The target is a HEAT repeats family protein from Flavobacteriales.

Target sequence: MVNRTKIKKLQKHKNSEIRELANAYTLNIYDRDDIYEFFDFTTEPFTPWQQLEYFQLIINRPTAPKADFSKWINSNYVNSIISLSLDLVAHYHQNTAIEPIHSMIKINNTKMRRKMIKTLGLLNQKESINILMELYNEESDVNCKIEIIKSLGYMGNKNEQVTQFLENLLHTEFHTNFRKAILIALSRATSSESILENKIYRYELEKTVPHEQKIL

Starting minibinder: DEEEDEEENEEYKEMARRLAKRFKDAIDSSKDGDRESLDKVFREFIQAYRYFYNFMDDDLPDDIKRLFRRLFQEGVKRYLKVLEKIEER

Backbone model:
Amino acid sequence: MVNRTKIKKLQKHKNSEIRELANAYTLNIYDRDDIYEFFDFTTEPFTPWQQLEYFQLIINRPTAPKADFSKWINSNYVNSIISLSLDLVAHYHQNTAIEPIHSMIKINNTKMRRKMIKTLGLLNQKESINILMELYNEESDVNCKIEIIKSLGYMGNKNEQVTQFLENLLHTEFHTNFRKAILIALSRATSSESILENKIYRYELEKTVPHEQKIL
Amino acid sequence: DEEEDEEENEEYKEMARRLAKRFKDAIDSSKDGDRESLDKVFREFIQAYRYFYNFMDDDLPDDIKRLFRRLFQEGVKRYLKVLEKIEER
Repeated sequence: MVNRTKIKKLQKHKNSEIRELANAYTLNIYDRDDIYEFFDFTTEPFTPWQQLEYFQLIINRPTAPKADFSKWINSNYVNSIISLSLDLVAHYHQNTAIEPIHSMIKINNTKMRRKMIKTLGLLNQKESINILMELYNEESDVNCKIEIIKSLGYMGNKNEQVTQFLENLLHTEFHTNFRKAILIALSRATSSESILENKIYRYELEKTVPHEQKIL
Repeated sequence: DEEEDEEENEEYKEMARRLAKRFKDAIDSSKDGDRESLDKVFREFIQAYRYFYNFMDDDLPDDIKRLFRRLFQEGVKRYLKVLEKIEER
């Protein structure tokens, strides 16, 4: 087993590939406390490959870490750690992440904001529904608005408040991309008996799309 | 801004290359192993696929999305070939 002190120095190395090897060794070999130190003391951003690699190394350990990853969902940590922690709370269904996410949901980073919205949908808890509805009305980014619609669709099964909100949006959102997202979300929010209703919603989408998309 | 987008696109292309290499090497190492070792490798590959769809930005350029789609399609084909050889033993 390589000396832990030497590995910790390499985790701070200026070369990204050396940091990756040291981080991967830590996440694969060492115990829970060394994994917590990785989260606490990482200061350098991750590449997309590193993000995936670290996520997989954590979730595929023989013994799942007994950790509440919601601890690292706050502005004191670099965005790469927040993003990895969001992936992990979604994977482990850690509902303790809901309050930290609500506190940060208006972060001035569109990609991170969208990821937080998606994570709330995956956690699927009632207390996020009202916040996402309010956020929709304040949100200016098209992709974040669409992600709110998608997340409400996942959360809205047997929830009349969500279904009514989505149906009301059909009266105010006319762009095809929004209407498609709303109809898909409604099809998810209705019960398994919704095969007929899903066909009706798809028919309404097909009927309205050419009418709402004028060709110049 | 376009230079930043090109650097980000190159990072995703590198992610695809490394994922393809890791999966290929792991699958090829499982040829003489048991079914359980092969299934573990494939589960990790499917986790990467889910990660791409669940957590990656929908704003990625179409060529990046197609690259990952082809990667996963080829990975499934490779898995099935090795699985067939193990079951023929």

Nothing here was measured in an experiment: the structures and the effects on binding are all computed predictions.

## Round 1: Glu11 and Tyr51

The binder variant p.Glu11Gln + p.Tyr51Leu ranks far below the starting design. Gln11, in helix 1, still rests on the target's Pro48. In helix 2, Tyr51 lies against target Leu52, Phe55 and Asp87 and hydrogen-bonds to that aspartate. Leucine, shorter and without a hydroxyl, loses both the bond and the Phe55 contact, which may explain the drop. The binder's Arg18 and Asp59 also lose their links to target Glu20 and Asn143, respectively.

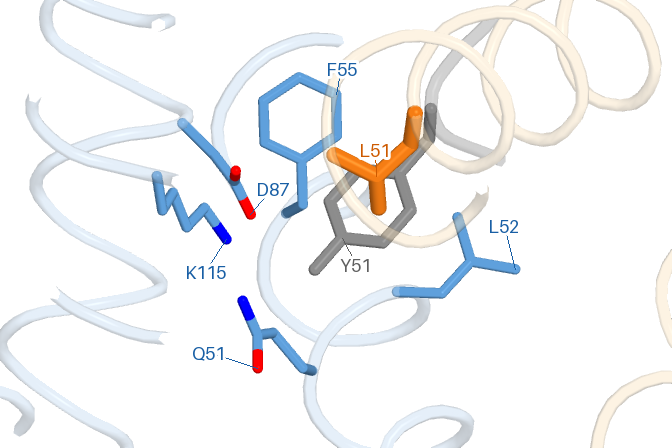
The change p.Tyr51Leu, old side chain in gray and new in orange, with target Leu52, Phe55 and Asp87 in blue. Here and below, any dashes link polar atoms that lie close in one sampled model; the text goes by what most predictions agree on, which may be fewer bonds.

## Round 2: Arg22, Glu44 and Asn54

The combination p.Arg22Tyr + p.Glu44Arg + p.Asn54Asp is computed to be unfavorable. Arg22, in helix 1, lies on the target's Trp49 and forms a salt bridge with its Glu53, whereas uncharged tyrosine only grazes Trp49. Binder positions 44 and 54 keep their backbone hydrogen bonds to target Gln56 and Lys118, and Arg44 also reaches target Asn60. The pose shifts too, so the cause is hard to assign.

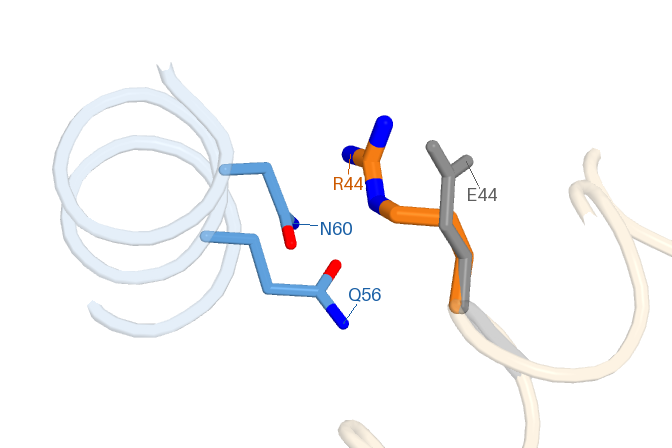
Target Gln56 and Asn60 beside p.Glu44Arg, with the old binder laid onto the new pose.

## Round 3: Tyr12, Arg22 and Glu44

With p.Tyr12Lys + p.Arg22His + p.Glu44Gln, the design is much less likely to bind, by the model. It has no reliable placement on the target, so only the old contacts offer clues. Losing the Tyr12 ring on target Pro48 and the Arg22 charge beside target Glu53 could loosen helix 1.

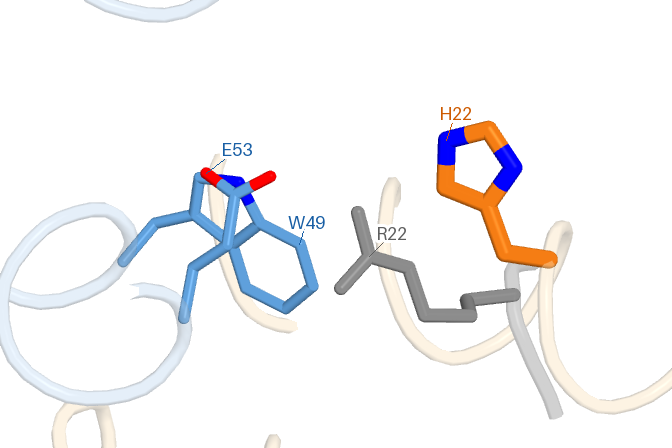
The change p.Arg22His, overlaid on the earlier pose, with target Trp49 and Glu53.

## Round 4: Arg22 and Phe55

The pair p.Arg22Leu + p.Phe55Tyr ranks far worse, leaving the starting design as the current lead. The binder's Phe55, in helix 2, normally sits against target Asp87, Ala90 and Leu122, but this variant's pose is uncertain. Leucine cannot replace the Arg22 salt bridge, though this round cannot separate the two changes.

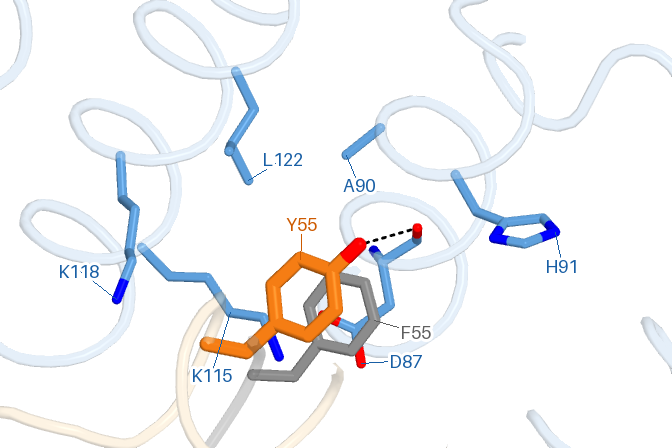
The change p.Phe55Tyr among target Asp87, Ala90, Lys115 and Leu122.

## Round 5: Arg18, Asn54 and Phe55

The set p.Arg18Lys + p.Asn54Leu + p.Phe55Tyr ranks higher and becomes the current lead. Tyr55 keeps the old ring's contacts, adds the target's own Phe55 and makes a backbone hydrogen bond with target Lys115. Nearby, binder Tyr51 gains a hydrogen bond to target Gln51, while Leu54 retains the backbone bond to target Lys118. In helix 1, Lys18 stays on target Trp49 but gives up the salt bridge to Glu20.

A better-seated helix 2 may account for the gain. Tyrosine is evidently acceptable at position 55 here, which casts suspicion on Leu22 in round 4.

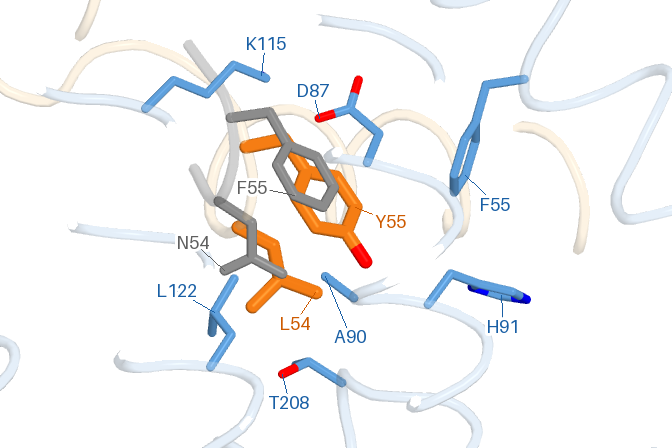
The changes p.Phe55Tyr + p.Asn54Leu with target Phe55, Asp87, Ala90, Lys115 and Leu122.

## Round 6: Glu8, Leu54 and Asp59

Against the current lead, p.Glu8Trp + p.Leu54Asp + p.Asp59Thr is predicted to be very harmful. Trp8 touches target Pro48 and Lys111 but cannot form glutamate's salt bridge with that lysine. In the loop after helix 2, Thr59 still touches target Asn143, yet loses the hydrogen bond to it and the salt bridge to Arg114. Asp54 keeps its backbone bond, while binder Asp58 parts from target Lys118. This basic patch seems to need its acidic partners.

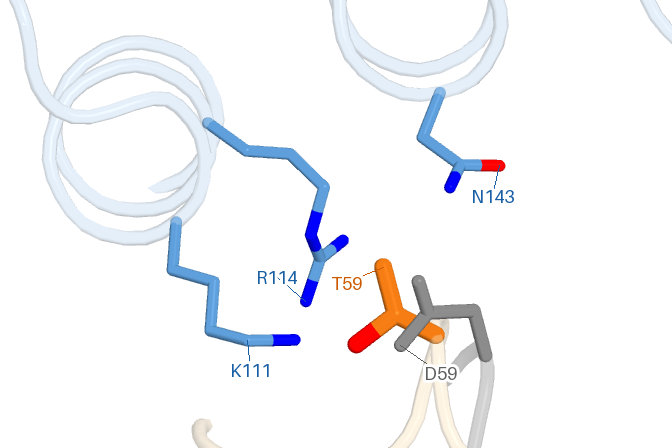
The change p.Asp59Thr near target Lys111, Arg114 and Asn143.

## Round 7: Ala20 and Glu44

The pair p.Ala20Ser + p.Glu44Tyr is computed to be favorable, and both changes are carried forward. Position 20 has no lasting target contact before or after. Tyr44 keeps the backbone bond to target Gln56 and adds packing against Asn60, plausibly helped by its broad ring.

Elsewhere, binder Gln47, Met56 and Asp59 settle against target Ile59, Pro48 and Arg114, respectively, while Tyr55 and Asp59 lose packing against target Ala90 and Asn143. The benefit may be spread across the interface.

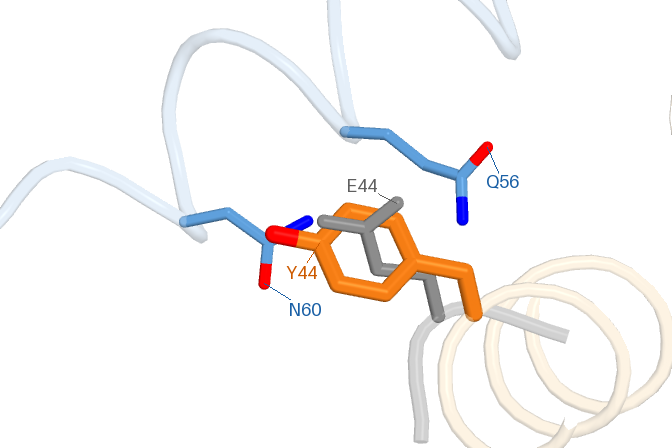
The change p.Glu44Tyr with target Gln56 and Asn60.

## Round 8: Tyr12, Lys18 and Leu19

The variant p.Tyr12His + p.Lys18Phe + p.Leu19Phe ranks far lower, and the model cannot place it with confidence. In the current lead, Tyr12 covers target Pro48, and Lys18 and Leu19 both meet target Trp49. Aromatic rings often pair well with tryptophan, but two more here may crowd it.

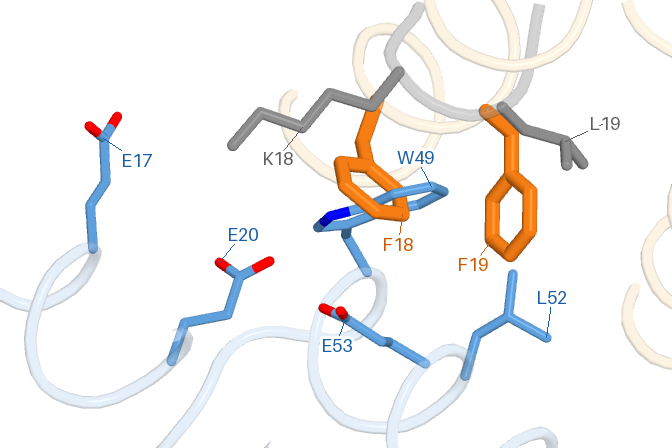
The changes p.Lys18Phe + p.Leu19Phe, overlaid on the earlier pose, with target Glu20, Trp49 and Leu52.

## Round 9: Tyr51, Leu54 and Asp58

By the model, p.Tyr51Val + p.Leu54Asp + p.Asp58Trp makes binding much less likely. No dependable pose emerges. Valine is probably too short to cover target Leu52 and Phe55 as Tyr51 does, and its side chain cannot hydrogen-bond to target Gln51 or Asp87. Trp58 also removes the charge that pairs with target Lys118.

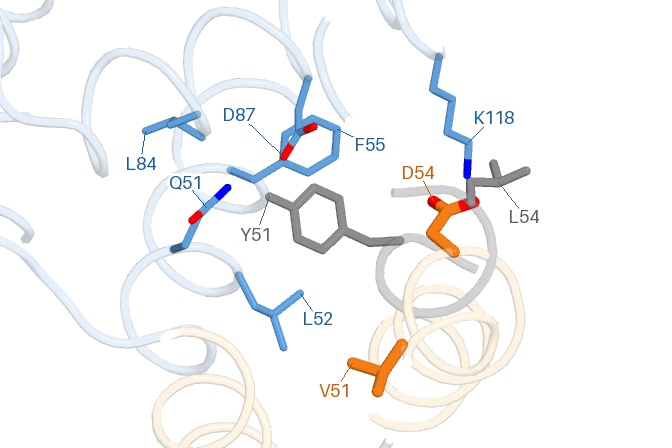
The changes p.Tyr51Val + p.Leu54Asp, overlaid on the earlier pose, with target Gln51, Phe55, Asp87 and Lys118.

## Round 10: Ala48, Tyr51 and Met56

The set p.Ala48Gly + p.Tyr51His + p.Met56Phe is computed to be strongly unfavorable, with no trustworthy pose. Glycine removes the methyl group resting on target Leu52 and may weaken helix 2. Histidine keeps a ring at position 51 but lacks tyrosine's reach, and phenylalanine may fit less easily than flexible Met56 against target Pro48 and Gln51.

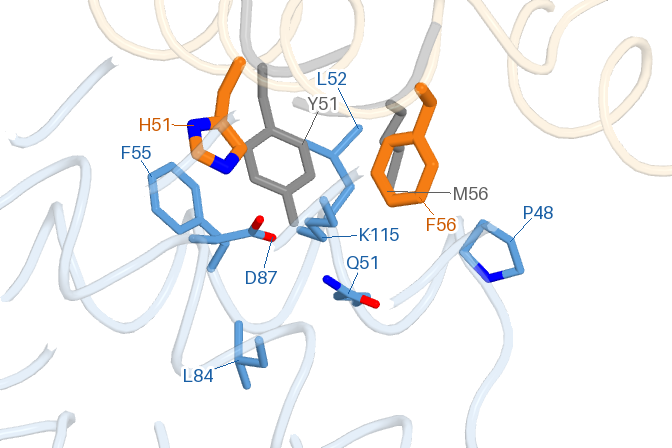
The changes p.Tyr51His + p.Met56Phe with target Pro48, Gln51, Leu52 and Asp87.

## Round 11: Leu19, Lys24 and Arg66

Together, p.Leu19Ile + p.Lys24Asn + p.Arg66Glu are predicted to be helpful, and all three join the current lead. Ile19 keeps the contact with target Trp49 and adds Leu52, so its branching may suit this hydrophobic patch. Binder Arg22 trades its salt bridge with target Glu53 for a hydrogen bond to Gln56, and binder Asp58 now pairs with target Arg114.

Positions 24, in helix 1, and 66, in helix 3, have no persistent target contact, so the contacts cannot explain any part they play.

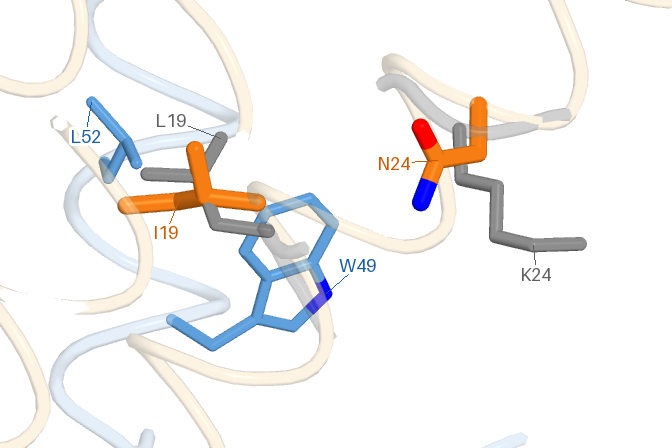
The changes p.Leu19Ile + p.Lys24Asn, shown with target Trp49 and Leu52.

## Round 12: Ala48, Tyr55 and Asp57

With p.Ala48Pro + p.Tyr55His + p.Asp57Leu, the design ranks far worse and its placement becomes uncertain. Proline probably distorts helix 2 where it meets target Leu52, and histidine offers less surface than Tyr55 to target Asp87, Ala90 and Leu122. Asp57, though paired with target Lys111 and Arg114 at the start, has no stable partner on the target in the current lead.

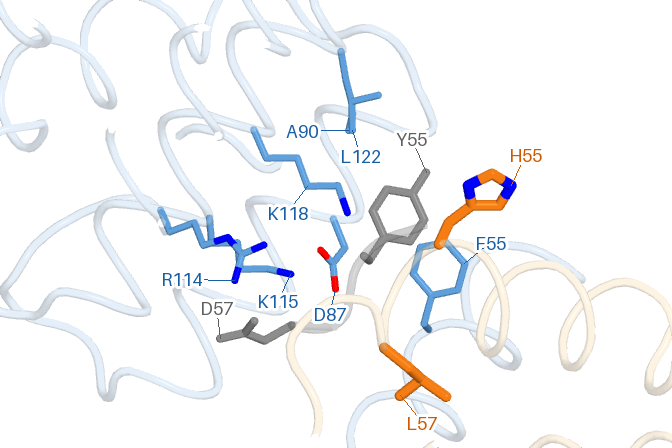
The changes p.Tyr55His + p.Asp57Leu, overlaid on the earlier pose, with target Asp87, Ala90, Arg114 and Leu122.

## Round 13: Glu14, Ile19 and Ala48

The model predicts p.Glu14Lys + p.Ile19Val + p.Ala48Thr to be very harmful and finds no convincing pose. Glu14 has no regular target contact, but Ile19 and Ala48 both touch target Leu52. Shrinking one while enlarging the other could spoil the fit around that leucine.

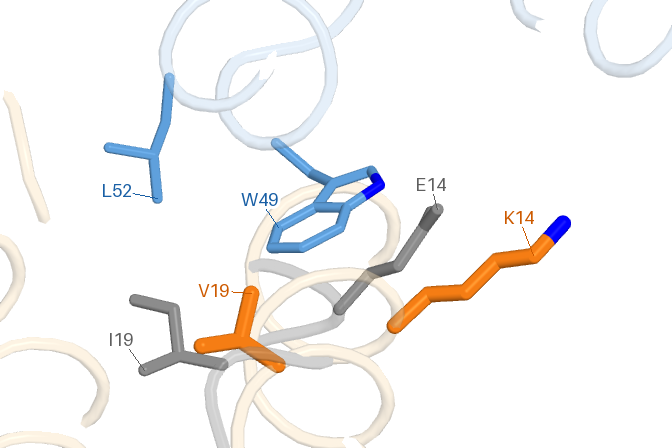
The changes p.Ile19Val + p.Glu14Lys, overlaid on the earlier pose, with target Trp49 and Leu52.

## Round 14: Arg22 and Asp57

The pair p.Arg22Glu + p.Asp57Glu ranks far lower, with an unresolved binding mode. The change at 57 is conservative, making the charge reversal at 22 the likelier cause. It removes the arginine that spans target Trp49 and Gln56, and may put a negative charge near target Glu53.

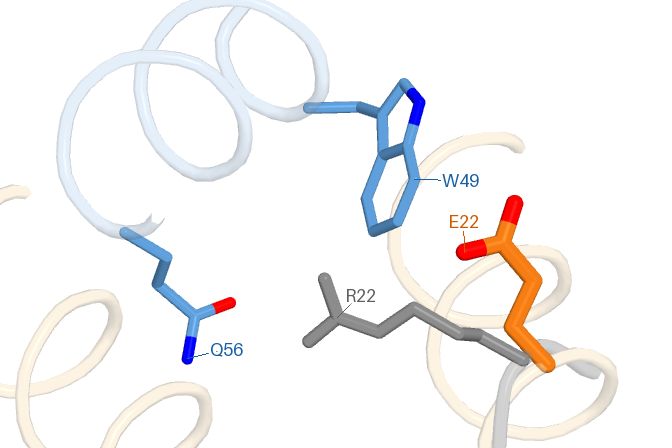
The change p.Arg22Glu, overlaid on the earlier pose, with target Trp49 and Gln56.

## Round 15: Arg22, Ala48 and Asp57

The variant p.Arg22Leu + p.Ala48Ser + p.Asp57Arg is less likely to bind, by the model. Leu22 only brushes target Trp49 and loses the bond to Gln56. Ser48 makes its own hydrogen bond to that glutamine and stays on target Leu52, apparently without making up the difference. Arg57 finds no steady partner, while its neighbors Asp58 and Asp59 lose a salt bridge to target Arg114 and a hydrogen bond to target Asn143, respectively.

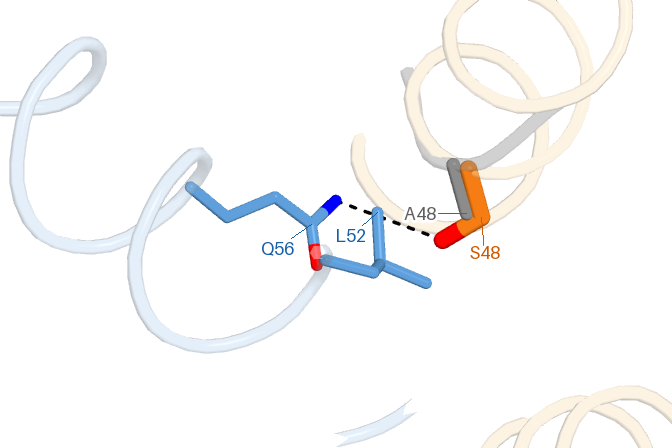
Target Leu52 and Gln56 beside p.Ala48Ser, with the old binder laid onto the new pose.

## Round 16: Gln47, Asp57 and Asp58

The combination p.Gln47Met + p.Asp57Leu + p.Asp58His is computed to be highly unfavorable and cannot be placed reliably. Methionine is similar in size to Gln47 but lacks the amide suited to hydrogen bonding with target Gln56 and Asn60. His58 removes an acid paired with target Arg114. Either loss could matter.

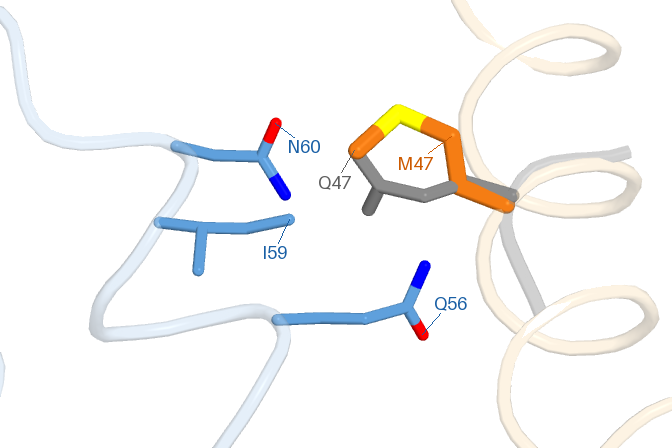
The change p.Gln47Met, overlaid on the earlier pose, with target Gln56, Ile59 and Asn60.

## What this target wants

The best design comes from round 11. It carries p.Arg18Lys + p.Leu19Ile + p.Ala20Ser + p.Lys24Asn + p.Glu44Tyr + p.Asn54Leu + p.Phe55Tyr + p.Arg66Glu, ranks far above the start and has a confidently predicted interface.

Final sequence: DEEEDEEENEEYKEMARKISKRFNDAIDSSKDGDRESLDKVFRYFIQAYRYFYLYMDDDLPDDIKELFRRLFQEGVKRYLKVLEKIEER

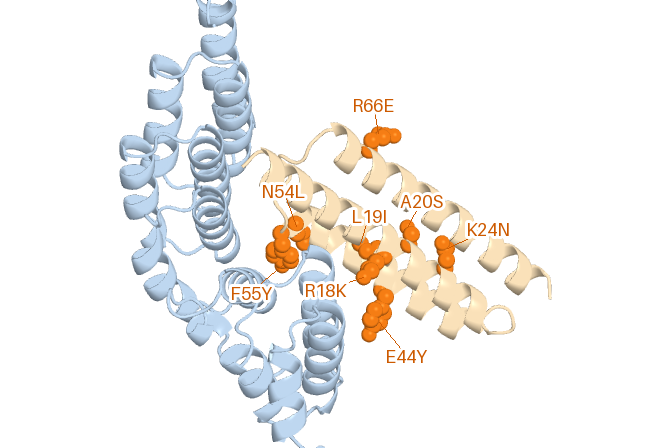
The final complex, target in pale blue and binder in pale orange, with side chains that differ from the start as orange spheres.

On helix 1, the predictions favor hydrophobic cover for target Pro48, Trp49 and Leu52, supplied by Tyr12, Met15 and Ile19, with Arg22 offering both length and a polar tip. On helix 2, they favor a small Ala48 against target Leu52, and Tyr44 and Gln47 facing target Gln56 and Asn60. Tyrosines at 51 and 55 combine packing and hydrogen bonding around target Asp87. Acids at binder positions 8, 58 and 59 complement target Lys111 and Arg114.

No change is tested alone, so individual preferences remain inferences. Still, every variant that replaces Arg22, Ala48 or Tyr51, removes the acid at 58 or 59, or puts aspartate at 54 ranks lower, and the predictions favor avoiding those moves.